# Designing a minibinder against an oyster GST N-terminal domain-containing protein

The target was a GST N-terminal domain-containing protein from Ostreidae, possibly a single domain of it.

Target sequence: MPAYKLMYFDTKGRAEVIRLAFAVAGQSFEDKRIPLSMEEWQTVKPTIPQKQLPCLQVDGRLIPQSRAIMRYLAREFGLYGDNNDENTRVDVIIGTAEDFLKSVIALRYEKDDTK

Starting binder sequence: MDELLSYFSDEELKIIVEAAKEYYEENDDYDDDDDPESNAYRILAMAAVFASSKAMRRARRVFLRKR

The predicted pose of the binder on its target:
Amino acid sequence: MPAYKLMYFDTKGRAEVIRLAFAVAGQSFEDKRIPLSMEEWQTVKPTIPQKQLPCLQVDGRLIPQSRAIMRYLAREFGLYGDNNDENTRVDVIIGTAEDFLKSVIALRYEKDDTK
Amino acid sequence: MDELLSYFSDEELKIIVEAAKEYYEENDDYDDDDDPESNAYRILAMAAVFASSKAMRRARRVFLRKR
Repeated sequence: MPAYKLMYFDTKGRAEVIRLAFAVAGQSFEDKRIPLSMEEWQTVKPTIPQKQLPCLQVDGRLIPQSRAIMRYLAREFGLYGDNNDENTRVDVIIGTAEDFLKSVIALRYEKDDTK
Repeated sequence: MDELLSYFSDEELKIIVEAAKEYYEENDDYDDDDDPESNAYRILAMAAVFASSKAMRRARRVFLRKR
């Protein structure tokens, strides 16, 4: 079994779907939570692809982008569908949920993108 | 929200709700509470992991089994 380490801040955020994917698969992982304003993040940041979190480490390989990570795990854990139609339905549902998330964020906050 | 919910049957929605309750009871150390943004991320996570019937069956076994 590969060694999995998820790196994200100490919040649900974009890592929440990834944590839940591990739980659904019954797959253990290291949930590394990095403080937002701590020197530790500044030390680690240069080693992180795109200088952004979440990042998943798989046996030393680093995968950035929460959507890519989720799709990677869905393929590895057999959580997608069995054919193109089922996989398309999965992608539609995820996209619909992301549209909902965007509308909640836009309504609630002046958004401050930090990359 | 109504669009997202339309992809699931009433029985599937019940399973999702029960699985969410079970998951978050065991992971309450990271409770970001009633923040609407945190709730939206929870909804995205649950929709994503229940989006296929394979994932639905797996999540039922993992979250709703107590033995």

All structures and binding effects described here were predicted by computation, and none was measured.

## Step 1

The predicted effect of the binder changes Tyr24Leu + Ala45Leu + Val49Asn + Arg58Gln on binding was detrimental. Originally, binder Tyr24 hydrogen-bonded to target Glu16, while binder Ala45, Val49 and Arg58 lay along the target helix from Glu16 to Ala25. The variant could not be placed reliably, but losing a hydroxyl and putting a polar amide against target Leu20 and Val24 were plausible costs. The starting design remained the parent sequence, the best so far and the basis for the next changes.

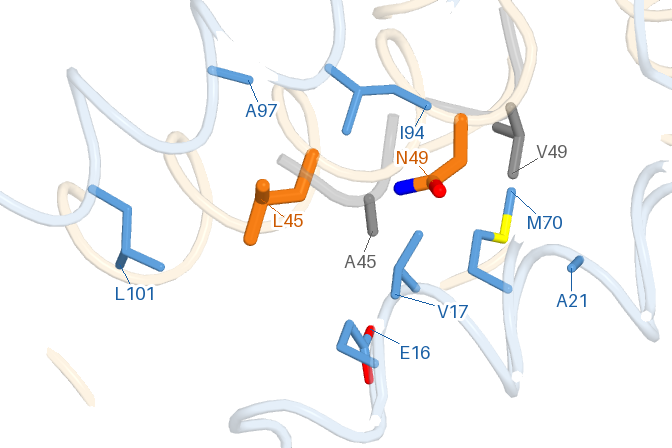
Val49Asn + Ala45Leu overlaid on the parent pose near target Glu16, Val17 and Ala21, with old side chains gray, new ones orange and target residues blue. These views use one predicted model apiece and draw its polar contacts as dashes; the text goes by what most predictions agree on, which may be fewer bonds.

## Step 2

With Leu13Ile + Tyr41Met, predicted target engagement improved relative to the parent sequence. Binder position 13, in helix 2, made no lasting target contact in either form. In helix 3, Tyr41 had touched target Gly13, Arg14 and Leu101, whereas methionine lay against target Leu101 and Val104. A flexible, nonpolar chain may have suited this aliphatic patch better, although it was not tested alone. Both changes were kept.

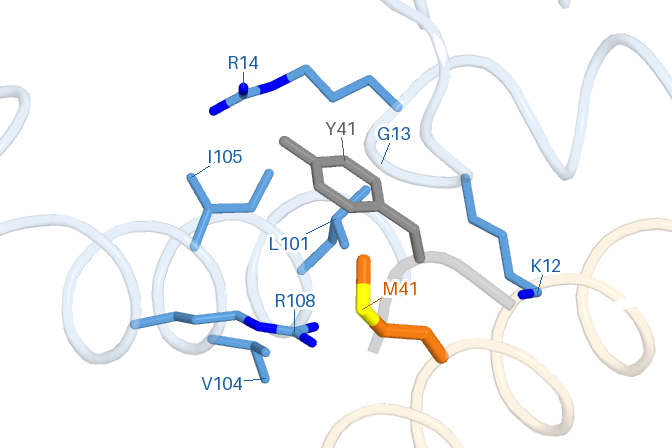
Tyr41Met among target Gly13, Arg14, Leu101 and Val104.

## Step 3

Introducing Leu44Ala + Ala48Ser raised predicted binding. In binder helix 3, the smaller residue 44 lost target Ala97 but still met target Phe100 and Leu101, and residue 48 stayed against target Val17. Less bulk may have let the helix sit more comfortably, but no new contact explained the gain. Both changes were carried forward.

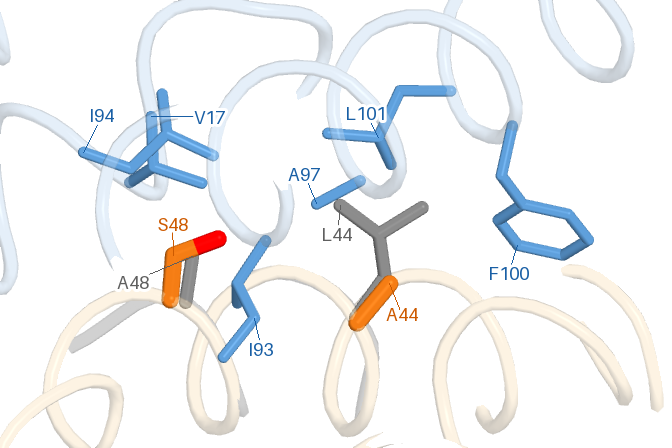
Leu44Ala + Ala48Ser facing target Val17, Ala97, Phe100 and Leu101.

## Step 4

The computed effect of Glu37Arg + Val62Leu on binding was unfavorable. Binder residue 37, in helix 3, still touched target Val104, and residue 62, in helix 4, still touched target Val24. Contacts with target Lys12 were gained, but binder Ser38 lost its hydrogen bond to target Arg108. Placing a positive charge near that arginine may have been costly. Neither change was kept.

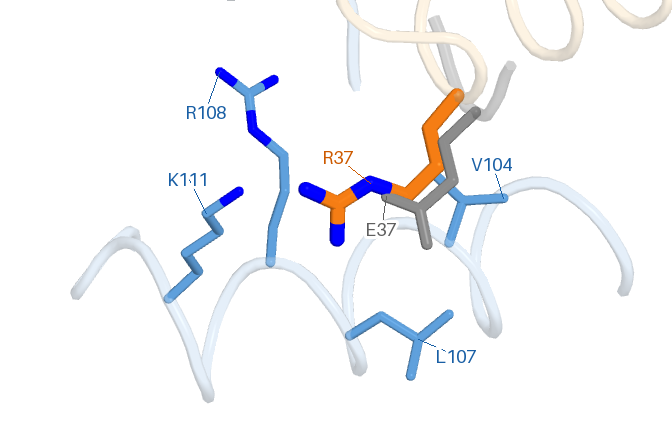
Glu37Arg near target Val104, Arg108 and Lys111.

## Step 5

With Ala45Ser + Phe63Tyr, modelled engagement fell below that of the parent sequence. Binder residue 45 kept target Val17 but lost Glu16, and residue 63, in helix 4, kept target Val24 but lost Ala23. Each change added a hydroxyl that found no hydrogen-bond partner on the target, a possible penalty despite new contacts from binder Ser52 and Ser53. The pair was dropped.

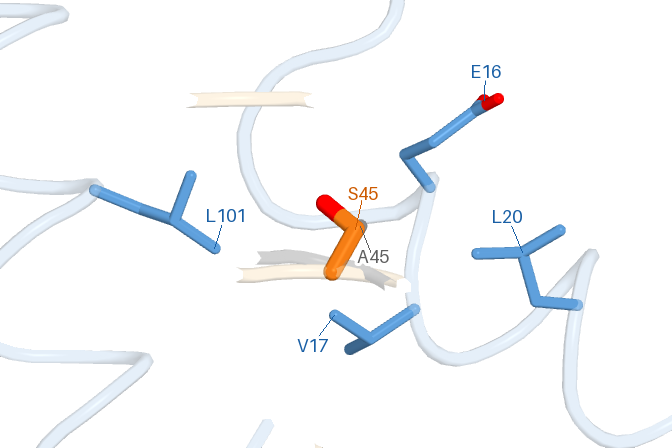
Ala45Ser beside target Glu16, Val17, Leu20 and Leu101.

## Step 6

Introducing Glu37Trp + Phe63Ala lowered predicted binding. The tryptophan reached target Val104 and Arg108, but the alanine gave up the phenylalanine's hold on target Ala23 and Val24. The salt bridge from binder Asp29 to target Lys12 also disappeared, as did the hydrogen bond from binder Ser38 to target Arg108. These losses probably outweighed the new packing, and the parent sequence stood.

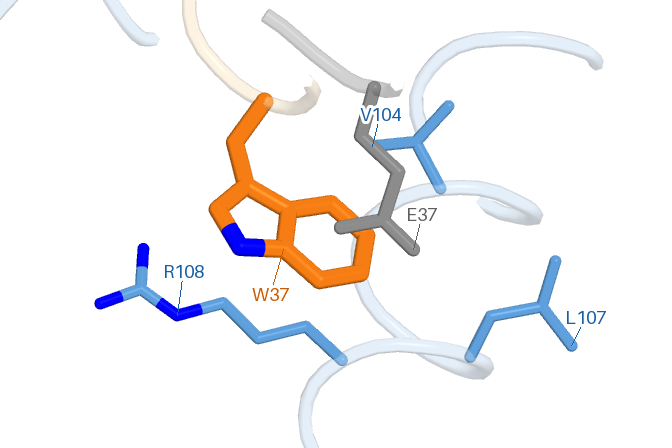
Glu37Trp near target Val104, Leu107 and Arg108.

## Step 7

The effect of Tyr7Arg + Tyr24Phe on modelled binding was detrimental. In binder helix 1, Arg7 preserved the backbone hydrogen bond to target Arg89 and the packing against target Val92 and Ile93. Binder Phe24, in helix 2, still touched target Lys12 and Glu16 but had no hydroxyl to bond with the glutamate. That loss was a likely cause, though a positive charge near target Arg89 could also have mattered. Both changes were discarded.

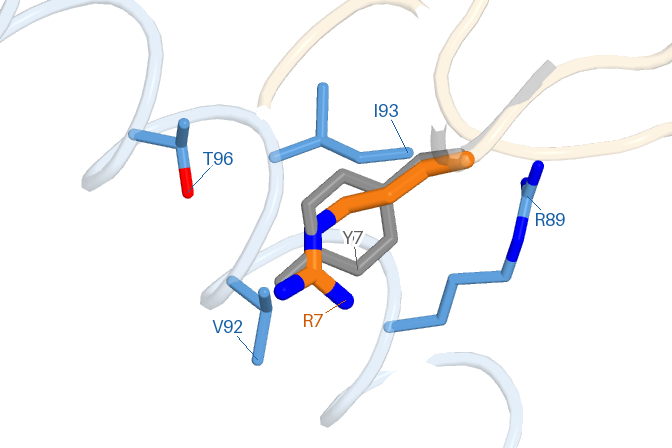
Tyr7Arg alongside target Arg89, Val92, Ile93 and Thr96.

## Step 8

With Ala45Arg + Arg58Lys + Val62Arg + Lys66Asn, predicted engagement improved over the parent sequence. Binder Arg45 retained target Glu16 and Val17, reached target Lys12 and Leu101, and hydrogen-bonded to the backbone of target Gly13. Arginine's long stem and polar tip may have suited this mixed site.

In binder helix 4, Lys58 rested on target Gly78, giving up hydrogen bonds to the target backbone at Val24 and Phe77, while Arg62 gained one at target Ala23. Binder loop residue 66 remained outside the interface. All four changes were kept, with their separate contributions unknown.

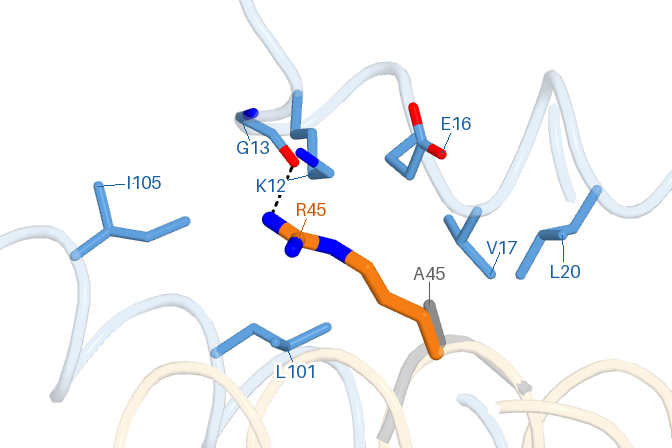
Ala45Arg among target Lys12, Gly13, Glu16, Val17 and Leu101.

## Step 9

Introducing Arg45His + Ala59His lowered predicted binding sharply. Binder His45 touched only target Glu16 and Leu101, and the hydrogen bond to target Gly13 was gone. In helix 4, binder His59 still met target Val24, now with a ring in place of a methyl group. Too little reach at one site and crowding at the other were both plausible. Neither change was kept.

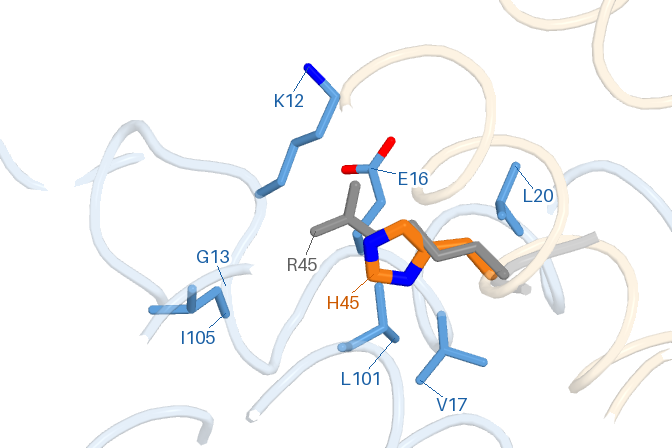
Arg45His near target Lys12, Gly13, Glu16 and Leu101.

## Step 10

The predicted effect of Ser38His + Ala55Ile on binding was unfavorable. Binder residue 38, in helix 3, only grazed target Arg108 in either form. In helix 4, binder Ile55 touched target Val24 as well as Leu79, but binder Lys58 and Ala59 lost target Gly78 and Val24, respectively. The branched side chain may have displaced its own helix. The parent sequence was retained.

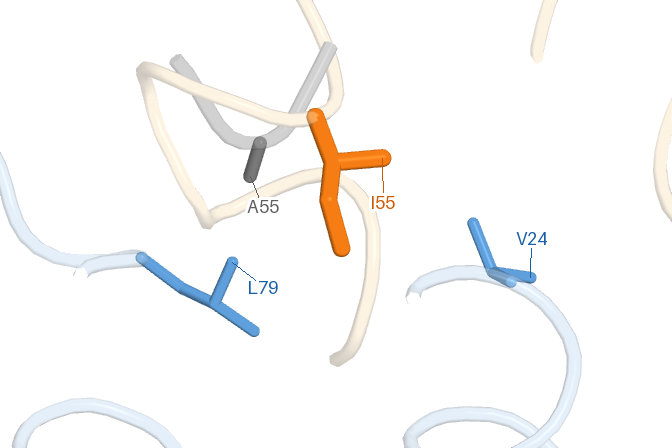
Ala55Ile beside target Val24 and Leu79.

## Step 11

With Phe8Gly + Ala59Lys, computed engagement was greatly reduced relative to the parent sequence. Binder Phe8, in a loop, had covered target Ile93, and binder Ala59 had sat against target Val24. No dependable bound arrangement emerged, so the new contacts were unknown. Removing an aromatic side chain and pointing a long, charged one at a valine could each have disrupted hydrophobic packing. The pair was rejected.

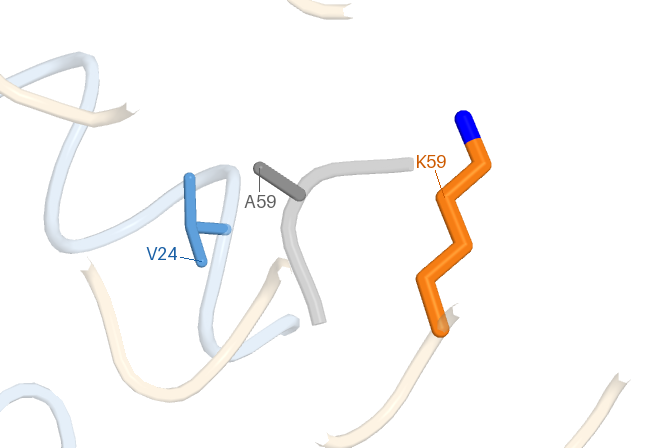
Ala59Lys overlaid on the parent pose beside target Val24.

## Step 12

Introducing Glu3Lys + Leu4Met weakened predicted binding. In binder helix 1, Lys3 only brushed target Thr96, against which the glutamate had packed. Binder Met4 kept target Thr96 and Ala97 but lost Ile93. Looser packing of this helix may have outweighed the backbone hydrogen bonds gained at target Arg89 and Tyr80. Neither change was carried forward.

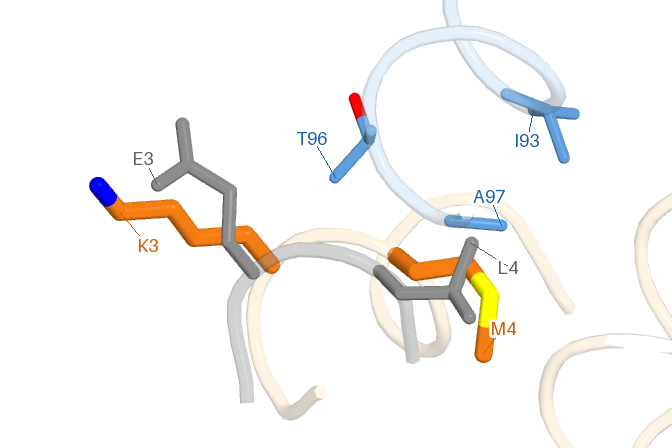
Glu3Lys + Leu4Met facing target Ile93, Thr96 and Ala97.

## Step 13

The modelled effect of Asp35Pro + Ser38Ile on binding was favorable. Binder loop residue 35 gave up its salt bridge with target Arg108, but binder Ile38 now packed against that arginine, and binder Ala51 regained a backbone hydrogen bond to target Arg89. Isoleucine may have suited the aliphatic part of the arginine side chain, while proline may have stiffened the loop. Both changes entered the parent sequence.

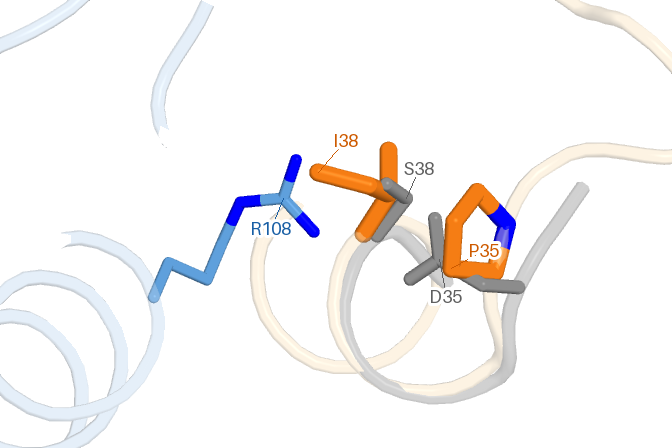
Asp35Pro + Ser38Ile next to target Arg108.

## Step 14

With Phe8Ile + Ala47Met, predicted engagement dropped relative to the parent sequence. Binder Ile8 did not maintain the contact with target Ile93, and binder Met47, in helix 3, scarcely reached that residue, like the alanine before it. Binder Glu37 also lost target Val104. Position 8 seemed to need the reach of the ring as well as its hydrophobicity. Both changes were dropped.

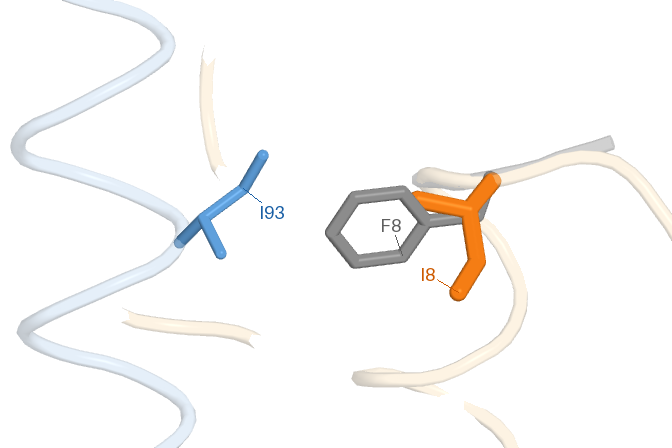
Phe8Ile near target Ile93.

## Step 15

Introducing Asp28Gly + Arg65Pro left predicted binding about the same. Both positions lay in binder loops with no persistent target contact before or after, which probably explained the tolerance. Binder Arg62 gained packing and a hydrogen bond at target Ala23 without evident benefit. The parent sequence stayed as it was.

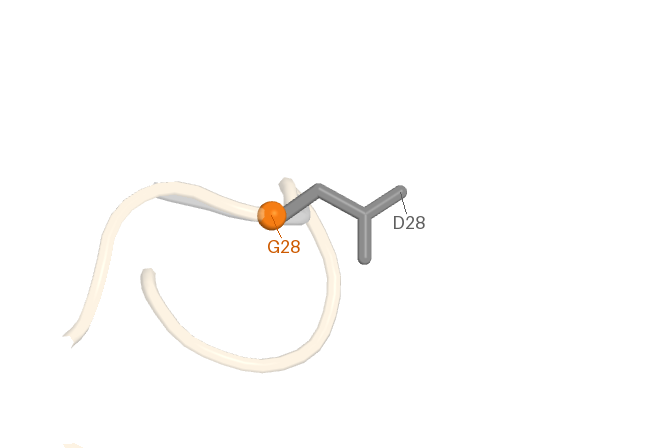
Asp28Gly, with no target residue close enough to be drawn.

## Step 16

The computed effect of Ala51Asn + Lys54Asn on binding was strongly detrimental. Binder loop residue 51 kept its backbone hydrogen bond to target Arg89 but now pressed a polar amide against target Val90 and Ile93. In helix 4, binder residue 54 traded a salt bridge with target Asp82 for a hydrogen bond to the backbone of target Tyr80. Binder Arg45 also lost its bond to target Gly13. Any of these could have contributed, and neither change was kept.

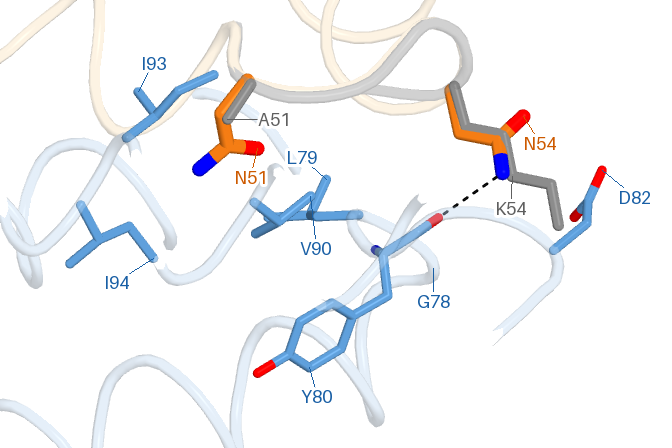
Ala51Asn + Lys54Asn among target Tyr80, Asp82, Val90 and Ile93.

## Step 17

With Glu37Tyr + Ala59Val, modelled engagement was reduced relative to the parent sequence. Binder Tyr37 lay against target Val104 and Arg108 but could not form the glutamate's salt bridge with the latter. Binder Val59 kept target Val24, with added bulk. The lost negative charge and possible crowding both fitted the earlier results at these positions. The pair was discarded.

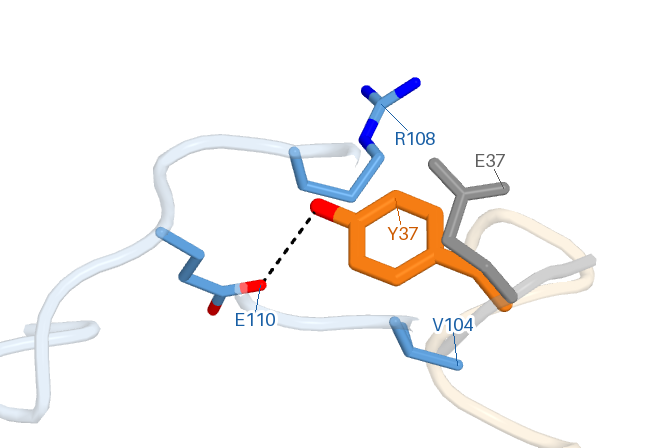
Glu37Tyr near target Val104, Arg108 and Glu110.

## The final design

The best design came from step 13 and was predicted to bind far better than the start. It carried Leu13Ile + Asp35Pro + Ser38Ile + Tyr41Met + Leu44Ala + Ala45Arg + Ala48Ser + Arg58Lys + Val62Arg + Lys66Asn, and its interface was modelled with confidence.

Final binder sequence: MDELLSYFSDEEIKIIVEAAKEYYEENDDYDDDDPPEINAMRIARMASVFASSKAMRKARRRFLRNR

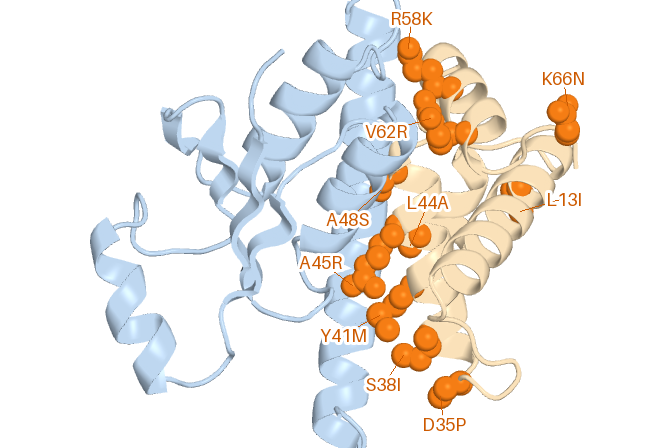
The whole final complex, with the target pale blue, the binder pale orange and side chains that differ from the start as orange spheres.

## What the predictions favored

Every step combined changes, so preferences at single positions remained inferences.

Hydrophobic packing carried much of the interface. The predictions favored binder Leu4 and Phe8 against target Ile93, a flexible Met41 and a small Ala44 against target Leu101, and a branched Ile38 against target Arg108. Nonpolar binder Val49 and Phe63 covered the target helix from Leu20 to Val24. Alanine was preferred at binder positions 51, 55 and 59, facing target Val90, Leu79 and Val24, respectively.

Specific polar contacts accompanied this packing. The favored binder had a long Arg45 reaching the backbone of target Gly13 and a Tyr24 hydroxyl bonding to target Glu16. Its Asp29, Glu37 and Lys54 formed salt bridges with target Lys12, Arg108 and Asp82, respectively.

The predictions argued against enlarging the binder's alanines at 51, 55 and 59, removing its rings at 8 and 63, making position 49 polar, or giving up the hydroxyl at 24 or the charges at 37 and 54. Added contacts alone were a poor guide, since several variants gained them and were still predicted to bind less well.